Researcher: The target is large ribosomal subunit protein bL9 from Synechococcus sp.

Target sequence: MAKDVQVMLRQAVPGLGKPGEVVSVRPGYARNYLFPRQMAVRLTPGLLKEQQMRREQEAARKLAEKQQAENYKKALETIGRFVIRKKVGEKDLLFGQVTASDIAEVVLATSGLDIDRRNVLLDEEIKKTGVYLVQVKLHPEVTATLRIQVTPE

Starting minibinder: MKEKKKKKKGSSEEEELFQIFEEIDHQIRIMVAMLILQQNPELLEILMEYLKEFERFLASEFPDEFFKNQ

This is the structural model for those sequences.
Amino acid sequence: MAKDVQVMLRQAVPGLGKPGEVVSVRPGYARNYLFPRQMAVRLTPGLLKEQQMRREQEAARKLAEKQQAENYKKALETIGRFVIRKKVGEKDLLFGQVTASDIAEVVLATSGLDIDRRNVLLDEEIKKTGVYLVQVKLHPEVTATLRIQVTPE
Amino acid sequence: MKEKKKKKKGSSEEEELFQIFEEIDHQIRIMVAMLILQQNPELLEILMEYLKEFERFLASEFPDEFFKNQ
């Protein structure tokens, strides 16, 4: 049988493909060059099924992570506002500023959701009382917009 | 005997009352958020309906204040 065999590449092979790609090659090329160098493995029906199951499990996990982030976004945006109290001086000026840590703390205190302060996107310094829209990255594809109300203590 | 201007007093008292109800609304929203996080669909549906009705009440009784805060 001189039929080509299907192999899965373990590394990029010039002229053949990228890591993870399934390609058809001559049996001699696979046996004498690709397999000894661990550049590919034979794609058997069992390996293909196992690989597909792992890929489906990974896809399902990533989807679940995004869906959970969407739920977090919905919860945070439903609250409607997060109140941060700070000491103020003249003309509503704070003696400091509202930090990403302050925002993470008020979100935890209000909702129980523990967010990473590094994912709080502060485009400008918050040095006065008022209402601010602050974005929080919950997932690479999911960002919540929080209404932060800074009031005098 | 003298009488007071009616328009001025109604606005201030109405605003104070709205602030009380708005704080209640905010607490309900926090509870809804917690139910979303707990993924409790039965209680969530019930509380969402209550919130919807309460906000309809606020819009009806305090239209100027309610829509100012939207």

Modeller: All the structures and effects we discuss are computed by a structure prediction model, and real binding may differ.

Researcher: What does Asn69Ser do? The binder's Asn69, in its third helix, has no stable contact with the target.

Modeller: Predicted binding is about the same. Ser69 forms a backbone hydrogen bond with the target's Arg147, but this appears to add little, and the mutation is not kept.

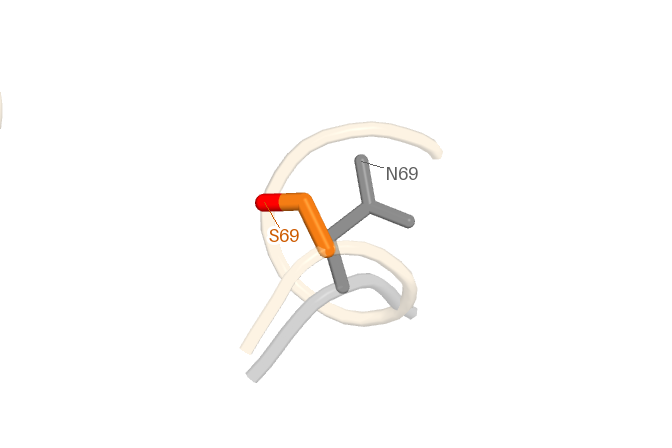
Asn69Ser, with the old side chain gray and the new one orange; target residues, blue in these close-ups, are too distant to be drawn here. The close-ups each come from a single predicted structure, whose polar contacts are dashed; the text counts only contacts that most of the models share.

Researcher: What about Glu16Arg with His26Gln, both in the binder's first helix? Glu16 has no lasting target contact. His26 rests on the target's Ile79 and Arg81 and hydrogen bonds to Arg81's backbone and side chain.

Modeller: This mutant is a poorer predicted binder. Arg16 does not engage the target. Gln26 lies against Arg81 and bonds to the backbone of Gly80 and Arg81, but loses Ile79 and the side-chain bond. Those losses may matter, though this pair cannot separate the mutations.

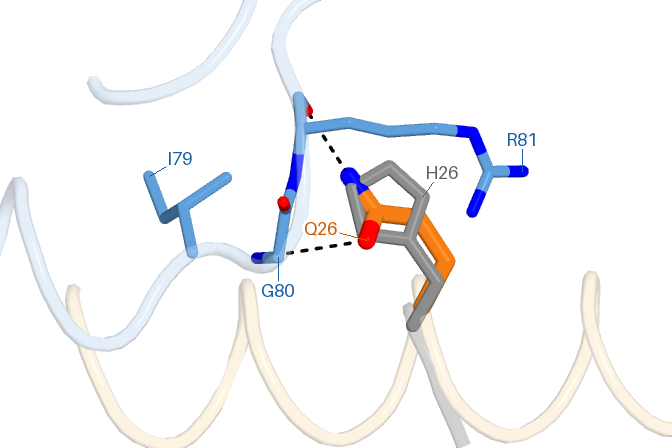
His26Gln beside the target's Ile79, Gly80 and Arg81.

Researcher: And Ala33Ile? The binder's Ala33 sits against Ala75 and Ile79 in a target helix.

Modeller: Predicted binding is far weaker, with no reliable placement of the binder. Alanine's methyl group probably lets the two helices approach closely, leaving no room for a branched isoleucine.

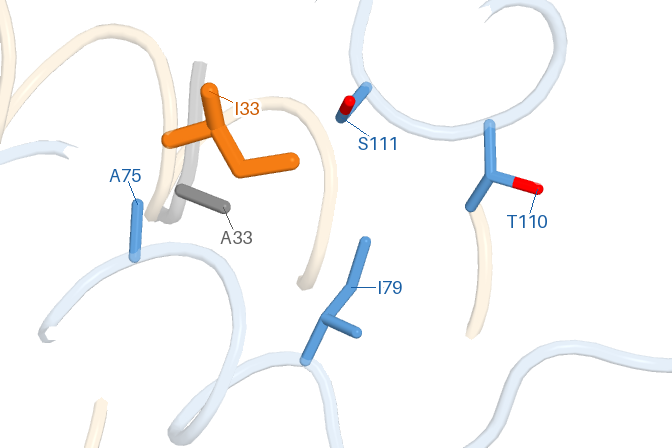
Ala33Ile with the target's Ala75, Ile79, Thr110 and Ser111.

Researcher: How does Glu16Arg fare alone, given Glu16's lack of contacts?

Modeller: It leaves predicted binding essentially unchanged and is set aside. Arg16 stays clear of the target, while the binder's Ile36 gains a contact with the target's Asn71. This points to His26Gln as the likelier cost in the earlier pair.

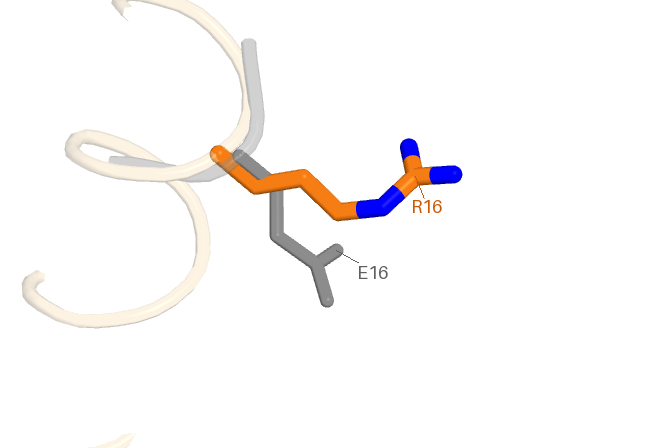
Glu16Arg, with no target residue near enough to draw.

Researcher: Suppose His26Gln comes with Leu44Ile. His26 holds the target's Ile79 and Arg81, while Leu44, in the binder's second helix, has no regular partner on the target.

Modeller: The pair is predicted to diminish binding. Ile44 finds no partner either. Gln26 again bonds to the Gly80 and Arg81 backbone while giving up Ile79 and the bond to Arg81's side chain. That repeated pattern suggests histidine suits this design better.

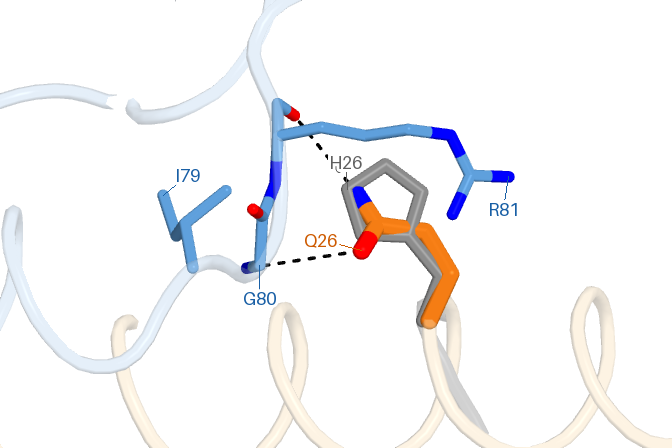
His26Gln near the target's Ile79, Gly80 and Arg81.

Researcher: What if His26, on Ile79 and Arg81, becomes arginine? This mutant combines His26Arg with Val32Leu, and the binder's Val32 touches the target's Thr78.

Modeller: It is a poorer predicted binder. Arg26 lies along the target's Arg81 and Val83 without histidine's hydrogen bonds. Leu32 retains Thr78, which the binder's Ile36 now touches too. Lost bonds and a positive charge beside Arg81 are plausible causes, but Val32Leu could contribute.

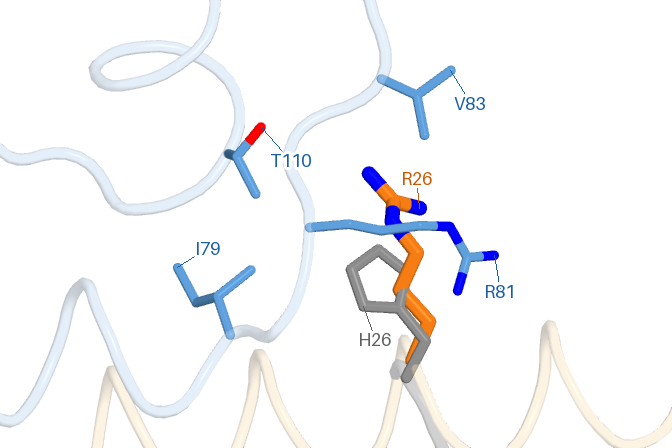
His26Arg with the target's Ile79, Arg81, Val83 and Thr110.

Researcher: How about Arg29Ser and Ile36Leu? The binder's Arg29 hydrogen bonds to the target's Thr78 backbone and leans on Ile79. Ile36 covers the target's Lys74 and Ala75.

Modeller: Predicted binding is much weaker, and the model cannot settle on a bound arrangement. Serine is probably too short to replace arginine's reach, and leucine branches at a different carbon from isoleucine. Either could spoil the fit.

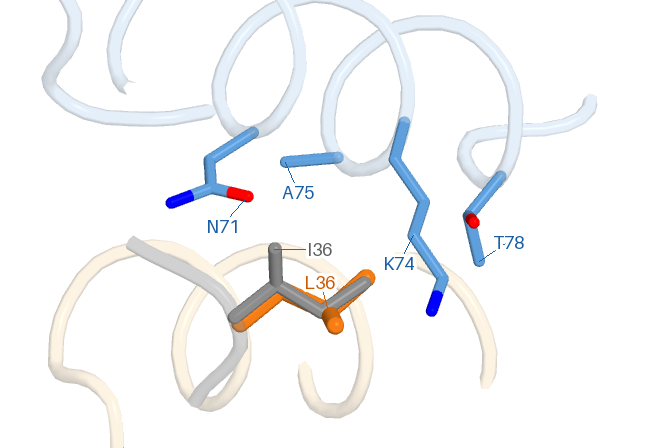
Ile36Leu beside the target's Asn71, Lys74, Ala75 and Thr78.

Researcher: What happens with Glu22Gln and Ala33Trp? The binder's Glu22 forms a salt bridge with the target's Arg81, and Ala33 meets Ala75 and Ile79.

Modeller: Together they are predicted to diminish binding sharply, leaving no trustworthy complex. Glutamine lacks the charge for a salt bridge, and tryptophan is even larger than the isoleucine tried at 33. Crowding there might suffice, so the cost of Glu22Gln is unknown.

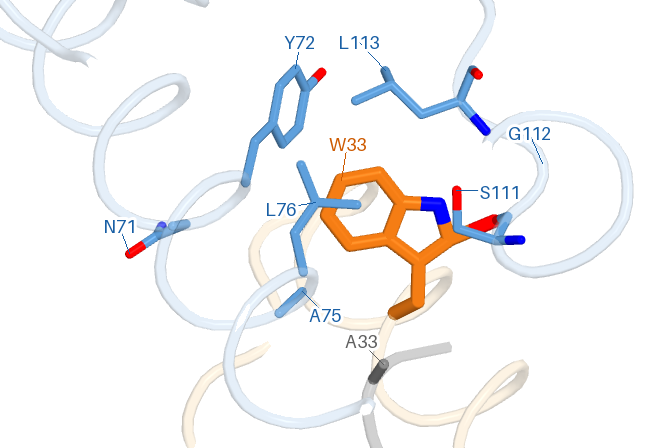
Ala33Trp among the target's Asn71, Tyr72, Ala75, Leu76, Ser111, Gly112 and Leu113.

Researcher: And Arg29Met with Ile36His, replacing the residues that grip the target's Thr78 and Ile79, and its Lys74 and Ala75?

Modeller: That gives a far poorer predicted binder, again without a dependable position on the target. Methionine is long but cannot donate arginine's hydrogen bond, and histidine puts a polar ring on a small greasy patch. At least one of these positions seems sensitive, though I cannot say which.

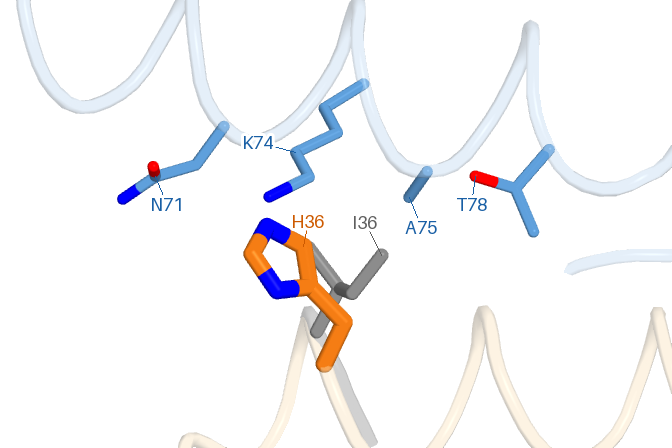
Ile36His with the target's Asn71, Lys74, Ala75 and Thr78.

Researcher: What about Glu22Asp with Met34Lys? Glu22 pairs with the target's Arg81, while the binder's Met34 only grazes Thr110 and Ser111.

Modeller: This mutant is a better predicted binder and becomes the best design so far, with both mutations carried forward. Asp22 keeps the salt bridge, Lys34 brushes the same residues, and the binder's His26 loses its bond to Arg81's side chain. These contacts do not explain the gain. Lysine may suit a partly exposed edge better than methionine, but neither mutation can be credited alone.

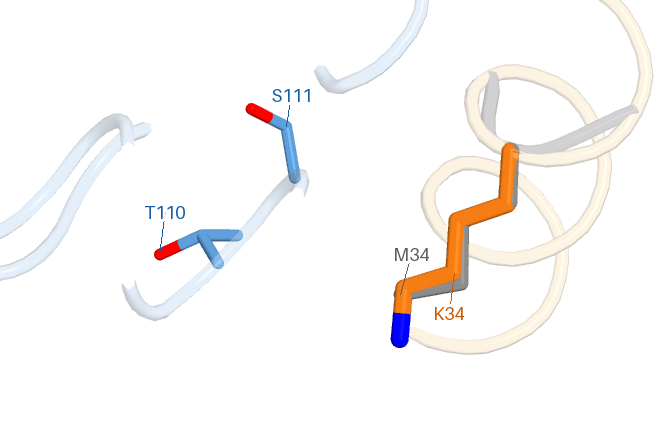
Met34Lys next to the target's Thr110 and Ser111.

Researcher: From that design, what do Asp22Glu and Ile30Trp do? Asp22 bridges to the target's Arg81, and the binder's Ile30 nestles against Ile79 and Thr110.

Modeller: Predicted binding is far weaker. Glu22 keeps the bridge, and Trp30 bonds to the Thr110 backbone but loses isoleucine's packing. The binder's Glu23 also loses its salt bridge to Arg81, and His26 loses Ile79 and its bond to Arg81's backbone. Since the starting design accommodates Glu22, I suspect the bulky tryptophan displaces its neighbors.

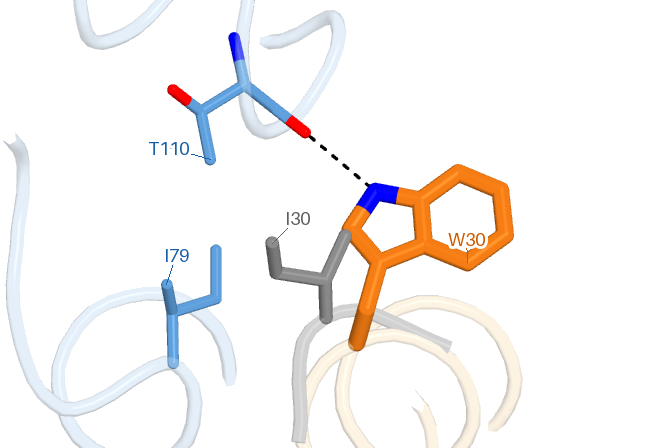
Ile30Trp with the target's Ile79 and Thr110.

Researcher: And Leu35Ala? Leu35 is in the binder's first helix, without a consistent target contact.

Modeller: It is predicted to boost binding and joins Asp22 and Lys34 in the best design so far. Ala35 does not engage the target either, so the effect is presumably indirect. Alanine favors helices, and its smaller size might let this one settle differently.

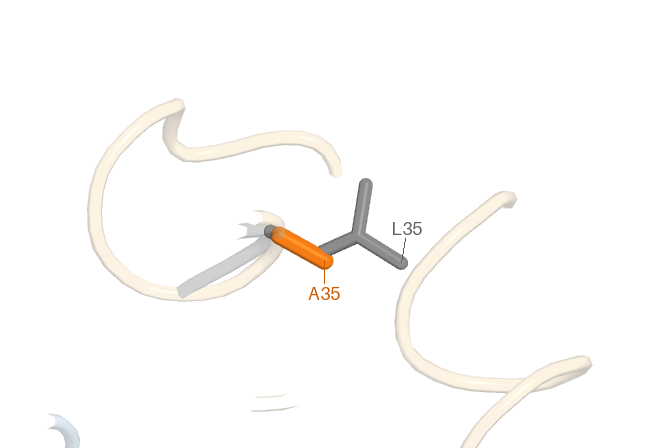
Leu35Ala, with no target residue within drawing distance.

Researcher: What does Ile30Arg do to the spot where Ile30 meets the target's Ile79 and Thr110?

Modeller: The mutant is a poorer predicted binder than the best design so far. Arg30 touches Thr110 and bonds to its backbone, but leaves Ile79. The binder's Lys34 and Leu37 also lose the contacts they now have with the target's Ser111. As with tryptophan, a new hydrogen bond apparently cannot replace compact hydrophobic packing.

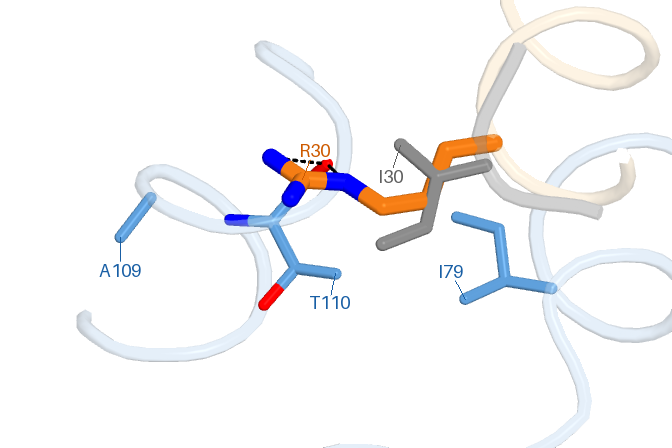
Ile30Arg beside the target's Ile79, Ala109 and Thr110.

Researcher: How about Arg29Ile with Ala33Thr? Arg29 holds the target's Thr78 backbone and Ile79, and Ala33 fits against Ala75 and Ile79.

Modeller: Predicted binding is weaker, and the binder sits differently. Ile29 touches the target's Ile79 and Ser111, while Thr33 bonds to the Ser111 backbone and meets Gly112 and Leu113. Losing the anchor on Thr78, adding bulk at 33, or both may push the helix from its original seat.

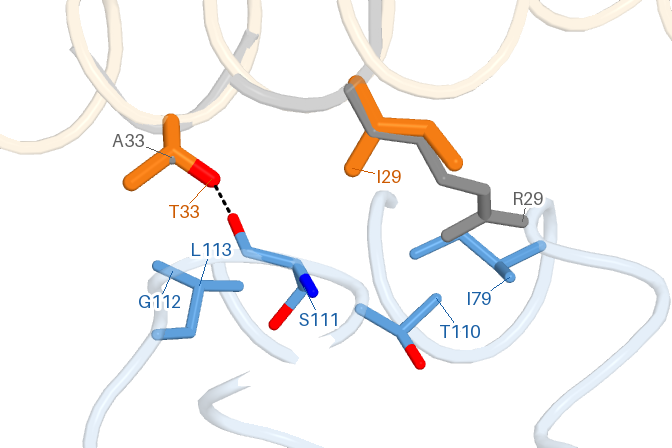
Ala33Thr and Arg29Ile, with the old binder overlaid on the new pose, near the target's Ile79, Thr110, Ser111, Gly112 and Leu113.

Researcher: What about Lys5Glu in a binder loop and Glu45Arg in its second helix? Neither original residue stays in touch with the target.

Modeller: There is no appreciable change in predicted binding, so neither is kept. Both new residues also stay off the target, which probably explains why the charge reversals matter little.

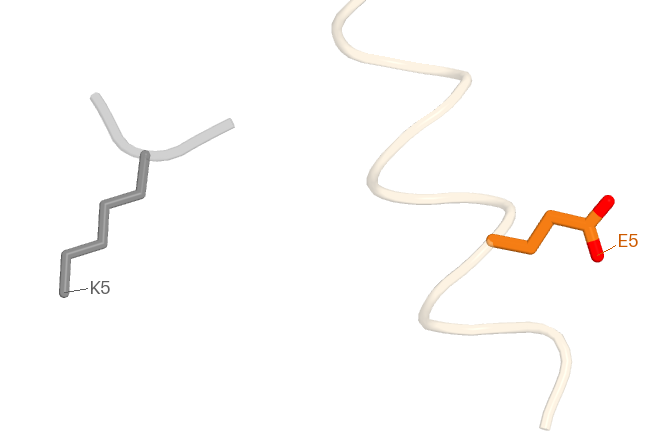
Lys5Glu, with the old binder overlaid on the new pose and no target residue close enough to draw.

Researcher: And His26Gln alone in the best design so far? Here His26 rests on the target's Ile79 and Arg81 and bonds to Arg81's backbone.

Modeller: Predicted binding is about level, and histidine stays. Gln26 touches Arg81 and bonds to the Gly80 and Arg81 backbone, while the binder's Arg29 shifts its packing from Ile79 to Thr78. Histidine has already lost its bond to Arg81's side chain in this design, so glutamine may have less to give up than in the earlier pairs.

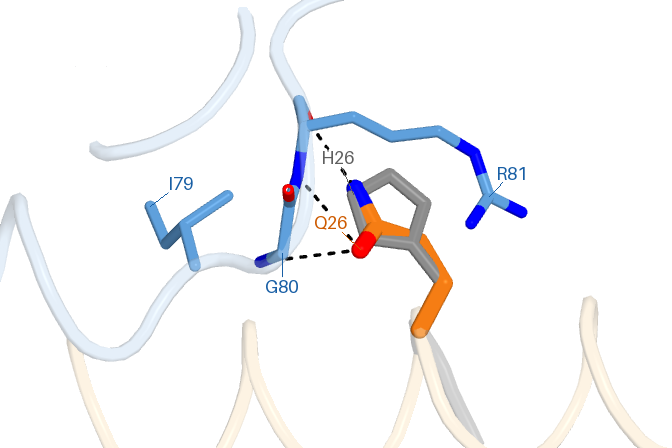
His26Gln with the target's Ile79, Gly80 and Arg81.

Researcher: Which design is best overall?

Modeller: The one carrying Glu22Asp, Met34Lys and Leu35Ala. It is a better predicted binder than the start, with a confidently modelled interface.

Its sequence is: MKEKKKKKKGSSEEEELFQIFDEIDHQIRIMVAKAILQQNPELLEILMEYLKEFERFLASEFPDEFFKNQ

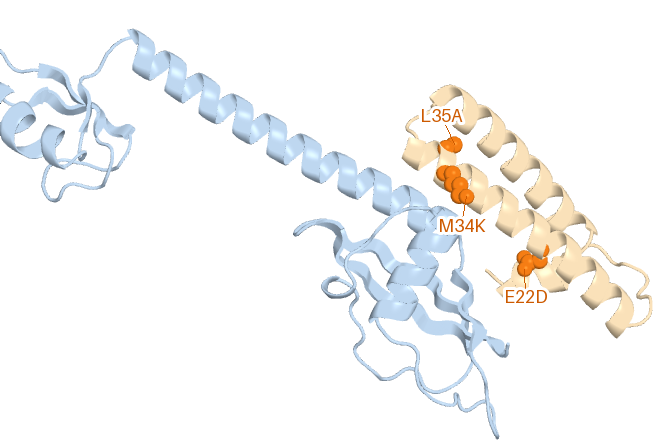
The final complex, with the target pale blue, the binder pale orange and side chains that differ from the start as orange spheres.

Researcher: So what does this target want from a binder?

Modeller: The predictions favor one helix laid along the target's Asn71 to Ile79 stretch, also reaching Arg81, Thr110 and Ser111. Acidic residues at binder positions 22 and 23 pair with Arg81, and histidine at 26 bonds to its backbone, with glutamine comparable in the best design.

In the middle, they favor compact, hydrophobic Ile30 on Ile79 and Thr110, and tiny Ala33 against Ala75 and Ile79. Arg29 bonds to the Thr78 backbone, while Val32, Ile36 and Leu37 supply further nonpolar packing along the target helix. The case for keeping 29, 32 and 36 rests on paired mutations, and Leu37 is untested. Beside this face, the best design has lysine at 34 and alanine at 35.

The predictions argue against enlarging 33, placing long or bulky side chains at 30, or trading close packing for a new hydrogen bond. The charge reversals tried away from the interface offer no predicted gain.